Engineer: A leucine sits exposed on a helix of our target, phosphoheptose isomerase, with charged residues on either side. How does the starting nanobody meet it?

The target sequence is MKQIITQSLKDAQKALDSFLADPETVSTIAEIAESICESFLSKGKVIIFGNGGSMCDAMHFAEELTGRFRQDRPALPAIAISDPSHITCVANDFGFNEIFARAVNAYAAPQDMVIGISTSGNSANIIRGIEEAQKIGCKTFALLGQSGGKLKDVCDFEIIAPGETSDRIQEIHMIILHILVQSIEHNLFYKEENPPVIV

The starting nanobody is QVQLQESGGGLVQPGGSLRLSCAASGLTAKIGLMSWYRQAPGKERELVATTSLLSGSTQYADSVKGRFTISRDNAKNTVSLQMNSLKPEDTAVYYCNLKTYANGELLDYWGQGTQVTVSS

Co-folded model of the target and the binder:
């Protein structure tokens, strides 16, 4: 039992070390954060979606924007596609592949940032959501894992997180999403003469 | 407060060029979008070009891609719109716009506008 726990911690450390070793990591995250800030400045919003644990990550990211993270600042507009009434209705009437695309069609505007989360990059409903965002003219970001799958090289921005299993990949995804919130808060609201309050 | 002043409008023949400038005064923010909009008689105001004060990225309306170029002079707090290969359809009042956060609010600042007329 203790050996399994120790190895799990080591596997998580290995994934993070791999992520930090990529020389493009910092600049890619900075560019994505800048693009999200530009969406907000254009009176746009974030629309974010994923399946299962990635839906939890989408909801977590959205609430960090509509609430706050480390800065005392106004709410920022973000929507996670997560309403069970919408999901069951669309799955029943149009098919499960359409659950995210239909919400994107209803809510997205060209100034919005649309974020799809898929540890495989092959989930049909995520692909459809991204395609609909592109048709509308949104900026798109794919948060991926493994090989990147079918979503590799499709979006305006992508990160393929390291990790040998979905759970290790999702841990890196959440690190990225928290860093994005921190970076967005810093870019839009930080003033050197009024530094953030340290809690 | 931030004040925006456009200049460089005028009358030009089809195929000609003009350079619009937008001077910003009172601008202390490093964050924002500076844009050019235009409004032709009887039409809605439309976005022409945008540049980000954060990333330097640019965006253009399809009707002006390849003909218009937005640029920024950081030292002078000016944003310019180089307009080449002008068409009669480009005739409009051109407005400078800044979107930025100030005191926790997303604010819009507008210039007074400058007339551009493209005709024989």
């Amino acid at each position: 039992m203790k050996q399994i726990i120790t190895q799990s911690l080591k596997d998580a450390q290995k994934a993070l070390d791999s992520f930090l070793a990529d020389p493009e990591t910092v600049s890619t995250i900075a560019e994505i954060a800048e693009s999200i800030c530009e969406s907000f400045l254009s009176k746009g919003k974030v629309i974010i979606f994923g399946n299962g644990g990635s839906m939890c990550d989408a909801m977590h990211f959205a609430e960090e924007l509509t609430g706050r993270f480390r800065q005392d600042r106004p709410a920022l507009p973000a929507i996670a596609i997560s309403d069970p009434s919408h999901i069951t209705c669309v799955a029943n009437d149009f098919g499960f592949n359409e659950i995210f695309a239909r919400a994107v069609n209803a809510y997205a505007a060209p100034q919005d940032m649309v974020i799809g989360i898929s540890t495989s990059g092959n989930s049909a409903n995520i692909i459809r959501g991204i395609e609909e965002a592109q048709k509308i003219g949104c900026k798109t970001f794919a948060l991926l894992g493994q090989s990147g799958g079918k979503l590799k090289d499709v979006c305006d921005f992508e990160i393929i997180a390291p990790g040998e299993t979905s759970d290790r990949i999702q841990e890196i995804h959440m690190i990225i999403l928290h860093i994005l919130v921190q970076s967005i808060e810093h870019n839009l609201f930080y003033k050197e003469e009024n530094p953030p309050v340290i809690v | 407060q931030v004040q925006l002043q456009e200049s460089g409008g005028g009358l030009v023949q089809p195929g000609g060029s003009l350079r619009l400038s937008c001077a910003a005064s009172g601008l202390t923010a490093k964050i924002g979008l500076m844009s050019w909009y235009r409004q032709a008689p009887g039409k809605e105001r439309e976005l022409v070009a945008t540049t980000s004060l954060l990333s330097g990225s640019t965006q253009y309306a399809d009707s002006v891609k390849g003909r218009f170029t937005i640029s920024r002079d950081n030292a002078k707090n000016t944003v310019s719109l180089q307009m080449n290969s002008l068409k009669p359809e480009d005739t409009a009042v051109y407005y400078c716009n800044l979107k930025t956060y100030a005191n926790g609010e997303l604010l819009d600042y507008w210039g007074q506008g400058t007339q551009v007329t493209v005709s024989s």

Analyst: Every structure and binding effect here is a computed estimate, with no experiment behind it. That leucine is target L41, and binder I31, L33, Y101 and L106 gather around it. In the binder's CDR2 loop, S52, S55 and S57 hydrogen-bond to target E38, while L54 rests against target E34, C37 and N187. Binder D108 forms a salt bridge with target K43.

Engineer: Take each mutant against the incumbent, the best design so far. What does K99P do in CDR3?

Analyst: Predicted affinity increases, and this becomes the incumbent. The lysine only grazes target L41, S42 and K43, whereas proline packs against L41. A compact nonpolar ring plausibly suits that leucine better than a positive charge near K43. Binder Y101 trades target L188 for P74, and binder S57 loses its hydrogen bond.

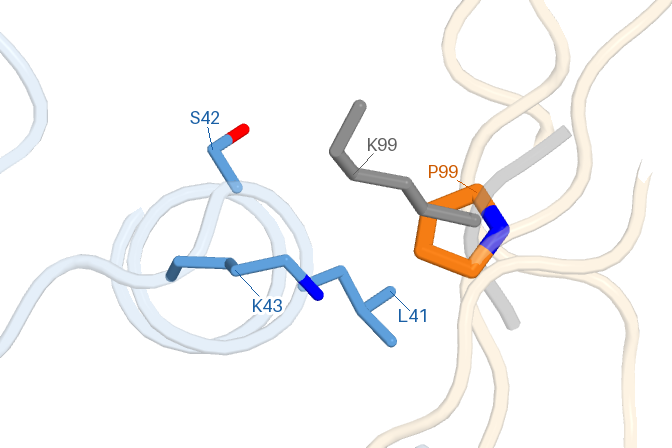
K99P, with the old side chain gray, the new one orange, and target L41, S42 and K43 blue. These views use one predicted model apiece and draw its polar contacts as dashes; only those that persist from model to model count as bonds in the text.

Engineer: What about A29P+K30R+T100Q?

Analyst: That is predicted to diminish binding. In CDR1, position 30 exchanges a hydrogen bond to target H186 for one to N187 and a salt bridge with E34. However, binder positions 29 and 100 lose their faint contacts, and S55 loses its bond to target E38. No single mutation can be blamed.

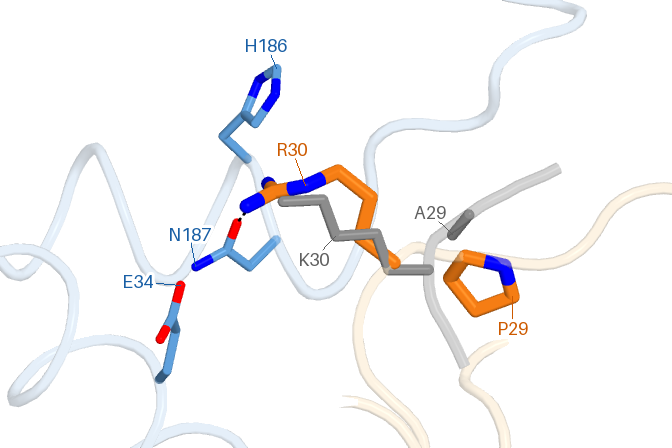
K30R and A29P near target E34, H186 and N187, with the old binder overlaid on the new pose.

Engineer: And T28I+L33R, both in CDR1?

Analyst: Predicted affinity decreases sharply, and the mutant cannot be placed reliably on the target. T28 only brushes target K191, but L33 lies against target E38 and L41. Arginine may fit that snug spot poorly, though its effect is not isolated.

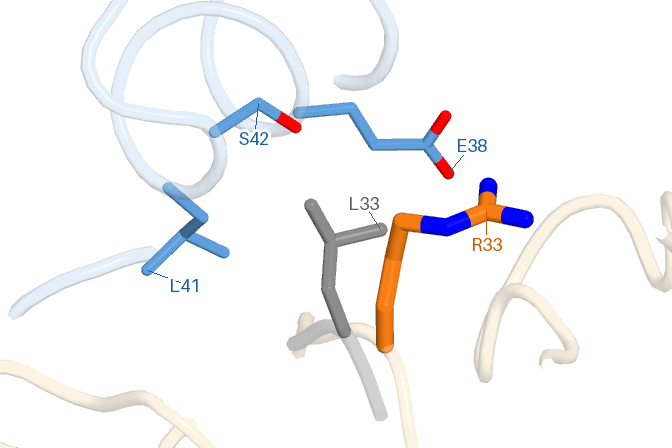
L33R beside target E38, L41 and S42.

Engineer: How does L27F+D108G fare?

Analyst: It is predicted to diminish binding greatly. Binder L27 has a backbone hydrogen bond with target K191, and D108 pairs with target K43. Neither replacement holds a lasting contact. Glycine cannot supply the negative charge, and losing both attachments probably matters.

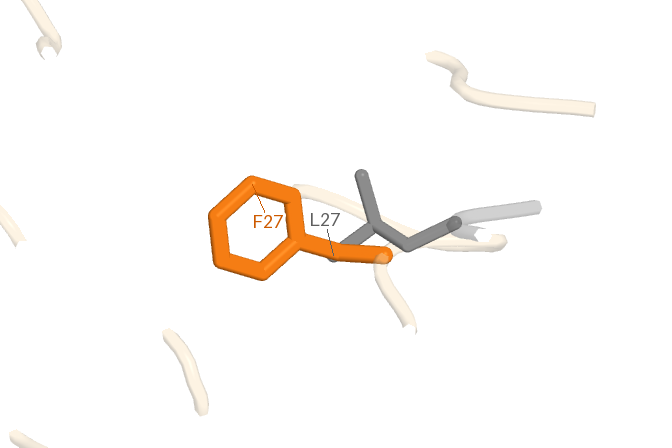
L27F, with the old binder overlaid on the new pose and no target residue near enough to draw.

Engineer: What happens with K30P+L54P+G104P?

Analyst: Predicted affinity decreases steeply, with no dependable binding geometry. In the incumbent, K30 bonds to target H186, L54 leans on target E34, and G104 skims target P74. Proline restricts the backbone and removes its amide hydrogen, so one in each loop may distort the binding surface.

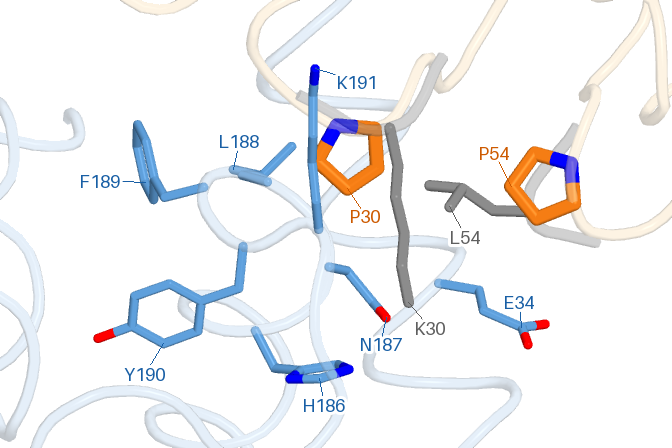
L54P and K30P overlaid on the earlier pose, near target E34, H186 and N187.

Engineer: And G32Y+S52T+G104R?

Analyst: The combination is predicted to diminish binding. R104 gains a salt bridge with target D72, but Y32, like the glycine, hardly reaches target L41. Binder positions 52 and 55 both lose hydrogen bonds to target E38, which may outweigh the gains, since a carboxylate shielded from water needs donors.

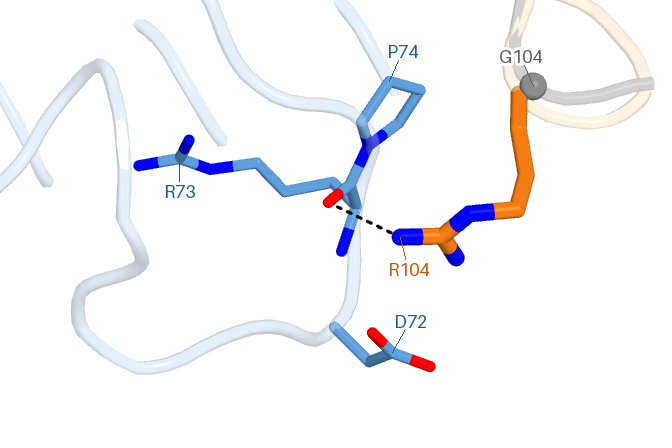
G104R beside target D72, R73 and P74.

Engineer: What does L54Y+Y101D+L106M give?

Analyst: A large decrease in predicted affinity, and no trustworthy placement. Binder L54 covers target E34, Y101 spans target L41, P74 and F189, and L106 meets target L41 and K43. Putting aspartate on that nonpolar patch is a plausible cause, but the other mutations may contribute.

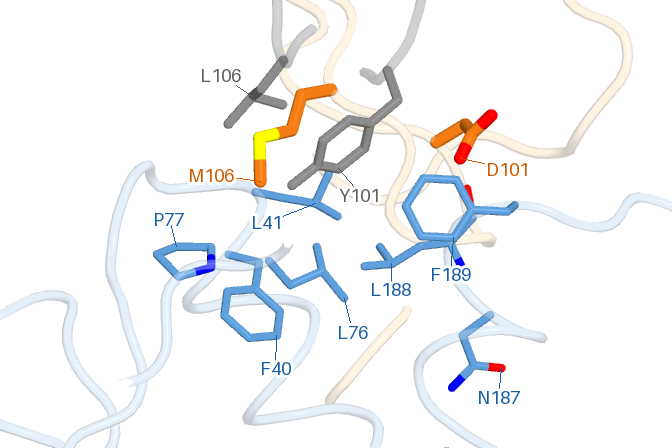
L106M and Y101D overlaid on the earlier pose, near target L41, L76 and F189.

Engineer: How about K30R+E105A?

Analyst: This pair is predicted to boost binding and is carried forward. Where K30 bonds to target H186, R30 lies along target N187 and hydrogen-bonds to it, including backbone to backbone. In CDR3, A105 just reaches target P74, whereas the glutamate has no stable partner. Binder T28, A29 and I31 also gain packing, suggesting a better seated CDR1. K30R appears in an earlier losing mutant too, so its companions seem to matter.

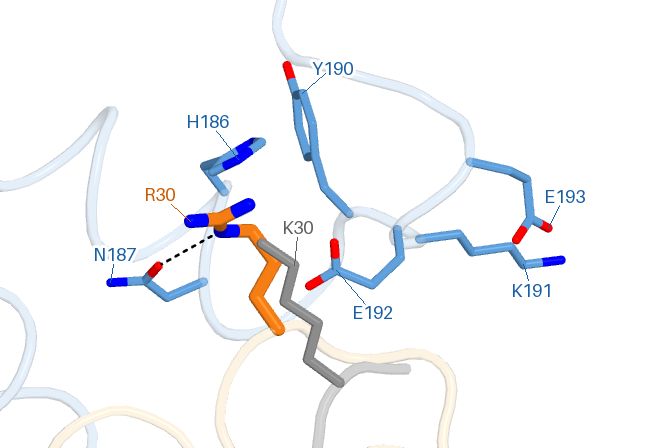
K30R beside target H186, N187 and Y190.

Engineer: And I31F+G32N+S55N?

Analyst: Predicted affinity increases, giving a new incumbent. F31 keeps the isoleucine's contacts with target E34, C37, L41 and N187, and exchanges L188 for E38. Its broad ring may cover the helix better. N32, like the glycine, has no steady partner, while N55 turns a marginal contact into a hydrogen bond with target E34. Binder Q59 replaces S52 in bonding to target E38, and R30 adds a backbone bond with target Y190. The credit belongs to the set.

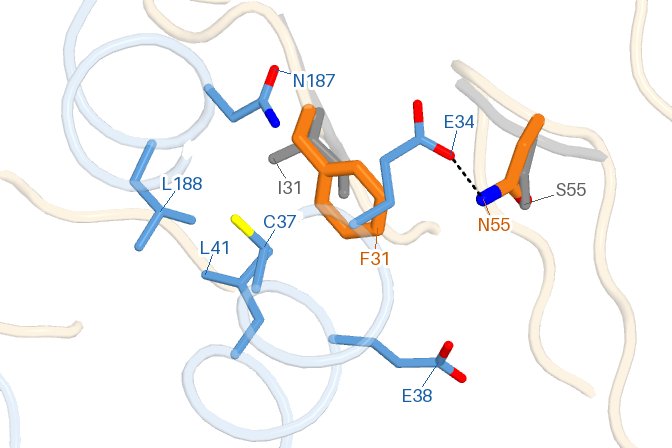
I31F and S55N against target E34, C37, E38, L41 and N187.

Engineer: What does L27S do?

Analyst: It is predicted to diminish binding. Both side chains merely graze target K191, and binder T28 even gains a backbone bond with target E192. The contacts do not explain this result.

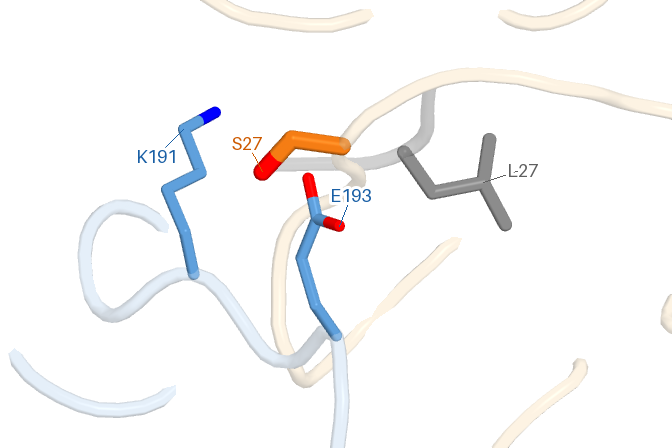
L27S near target K191 and E193.

Engineer: And F31L+L33K?

Analyst: Predicted affinity decreases sharply. L31 keeps none of the ring's contacts, and binder R30 loses its backbone bonds with target N187 and Y190. K33 still meets target L41 and bonds to S42, but leaves E38. CDR1 appears to slip from its seat, and either mutation could be responsible.

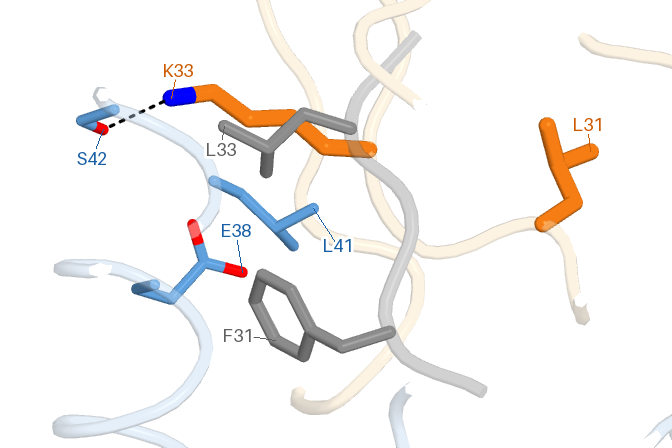
F31L and L33K near target E38, L41 and S42, with the old binder overlaid on the new pose.

Engineer: How does L27R compare?

Analyst: Predicted affinity decreases. Instead of brushing target K191, the new side chain forms a salt bridge with target E193, but binder R30 loses its backbone bond with target Y190. Exposed salt bridges often yield little, because water already stabilizes both charges.

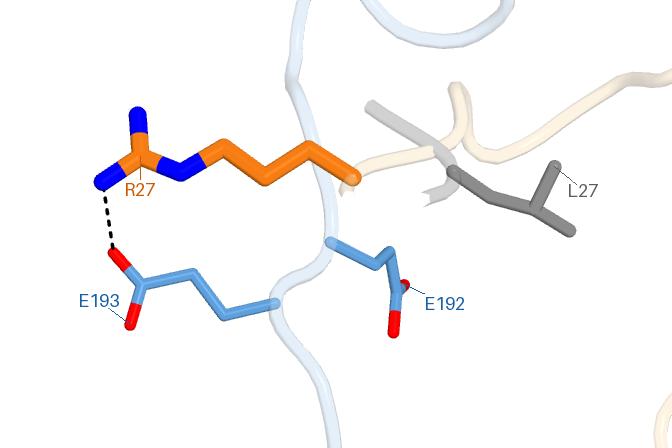
L27R beside target E192 and E193.

Engineer: What about R30Y+L106W?

Analyst: They are predicted to diminish binding substantially. Y30 lies against target H186, N187 and Y190, but of the arginine's hydrogen bonds it retains only the backbone link to N187. W106 contacts target K43 instead of L41. Both the lost bonds and the reduced cover on L41 may count.

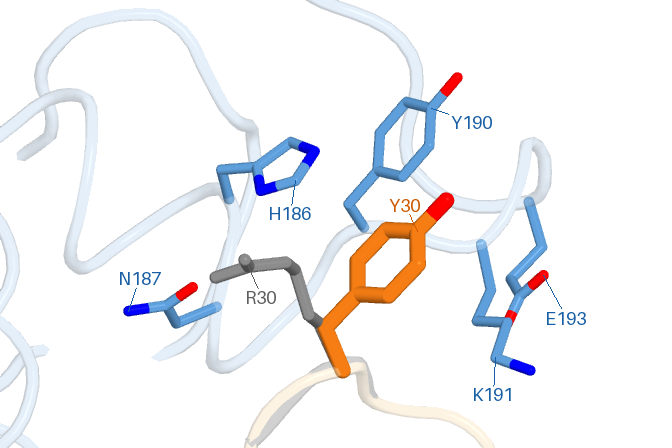
R30Y beside target H186, N187 and Y190.

Engineer: And A29Q?

Analyst: Predicted affinity is essentially unchanged, so the incumbent stays. Either residue rests on target L188, and binder Y101 regains contact there. The longer side chain seems tolerated without adding much.

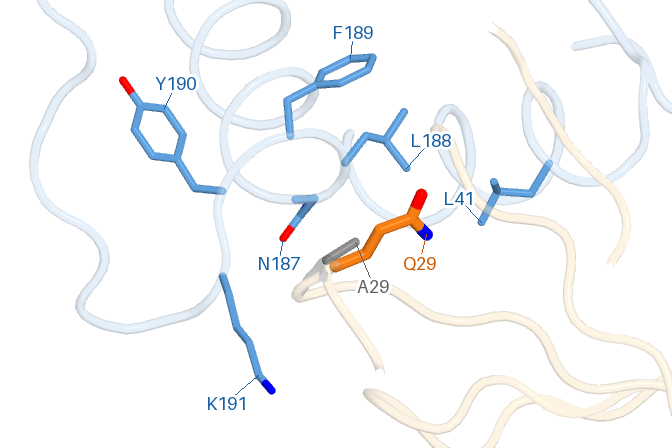
A29Q near target N187, L188 and F189.

Engineer: What comes of A29R+G104I?

Analyst: Predicted affinity decreases greatly, and no convincing bound arrangement emerges. A29 sits on target L188 and G104 is just within reach of target P74. Since glutamine fits at 29, length alone is an unlikely explanation. The added charge, or a branched residue replacing flexible glycine, may be the trouble.

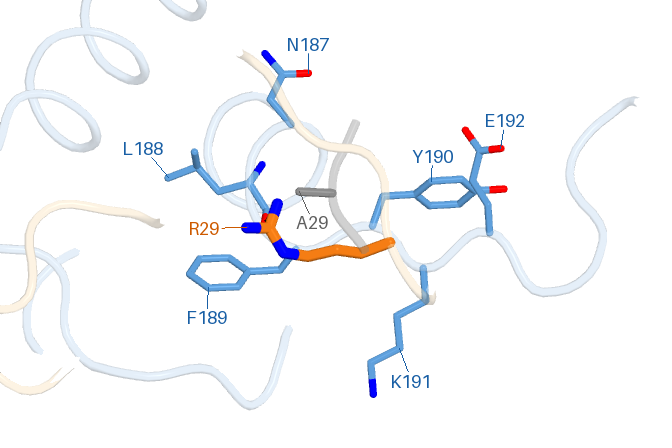
A29R near target L188, Y190 and K191.

Engineer: And R30Y+G104A?

Analyst: This mutant is predicted to diminish binding. Y30 packs against target H186 and N187 but again keeps only the backbone bond to N187. A104 skims target P74 as glycine does, and binder Q59 loses its bond to target E38. Tyrosine looks the poorer choice at 30, though it never appears alone.

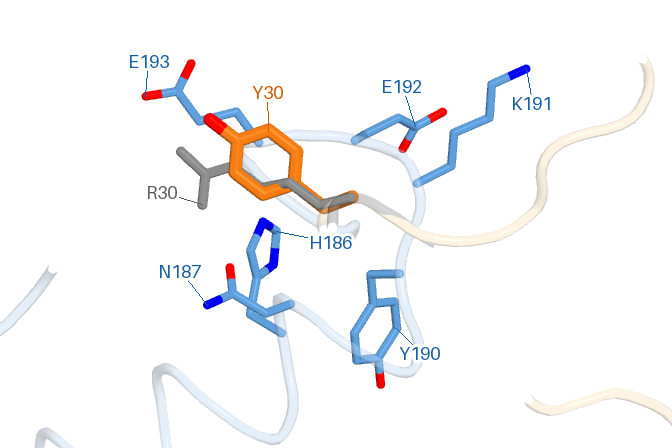
R30Y near target H186, N187, Y190 and K191.

Engineer: How about R30K+N55L+L107N?

Analyst: Predicted affinity decreases steeply. Lysine preserves the charge but has only glancing contact around target N187 and Y190, where arginine is firmly bonded. Leucine cannot donate the hydrogen bond that N55 gives target E34. Binder position 107 has no stable contact either way, so the lost bonds are the likelier cause.

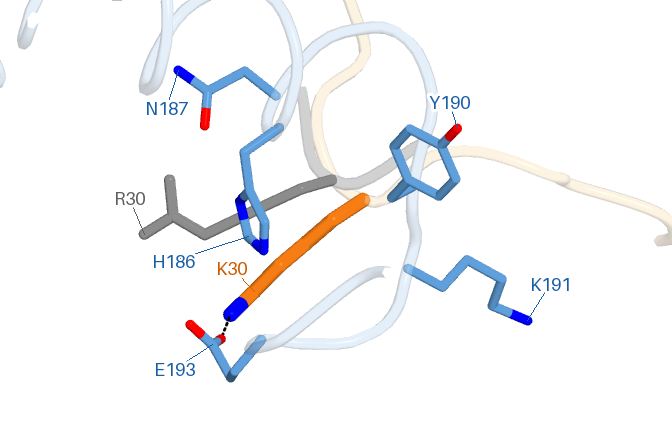
R30K beside target H186, N187 and Y190.

Engineer: What does L106G do?

Analyst: It is predicted to diminish binding. Glycine has no side chain to replace the leucine's packing on target L41, and binder Y101 shifts from target L41 and P74 to F40. L106 therefore seems both to cover the target and to position the tyrosine.

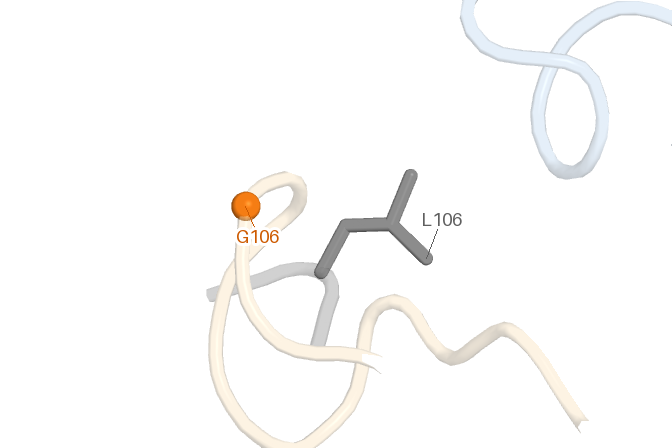
L106G, with the old binder overlaid on the new pose and no target residue near enough to draw.

Engineer: Which design comes out best overall?

Analyst: The one carrying K30R+I31F+G32N+S55N+K99P+E105A. Its predicted affinity is far higher than the starting nanobody's, and its interface is modeled with confidence.

Its sequence is QVQLQESGGGLVQPGGSLRLSCAASGLTARFNLMSWYRQAPGKERELVATTSLLNGSTQYADSVKGRFTISRDNAKNTVSLQMNSLKPEDTAVYYCNLPTYANGALLDYWGQGTQVTVSS

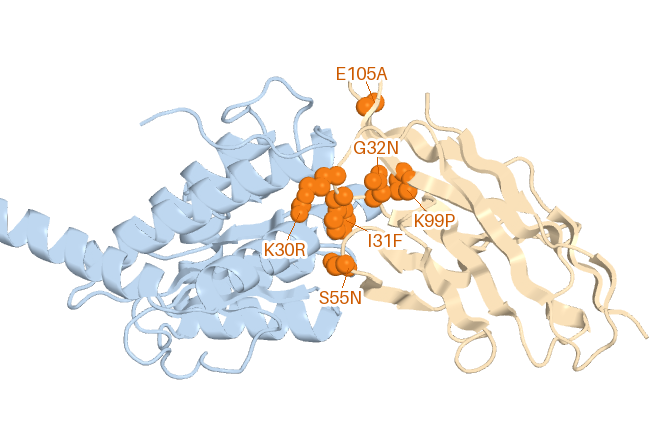
The whole final complex, with the target pale blue, the binder pale orange and the changed side chains as orange spheres.

Engineer: So what does this target want from a binder?

Analyst: The predictions favor a nonpolar enclosure for target L41, built from binder F31, L33, P99, Y101 and L106. Aromatic rings at 31 and 101 spread onto the neighboring surface, with Y101 reaching target P74, L76 and F189. Single mutations support proline at 99 and leucine at 106, while the evidence for the others comes from combinations.

Around that core they favor well placed polar partners: hydrogen-bond donors at binder 55 and 59 for target E34 and E38, an acid at 108 for target K43, and arginine at 30, with the CDR1 backbone paired to target N187 and Y190. Leucine is preferred at binder 27 despite its scant contact, and 29 accepts alanine or glutamine.

They disfavor mutants that put charges into the core, add several loop prolines at once, or gain a peripheral salt bridge at the expense of existing hydrogen bonds.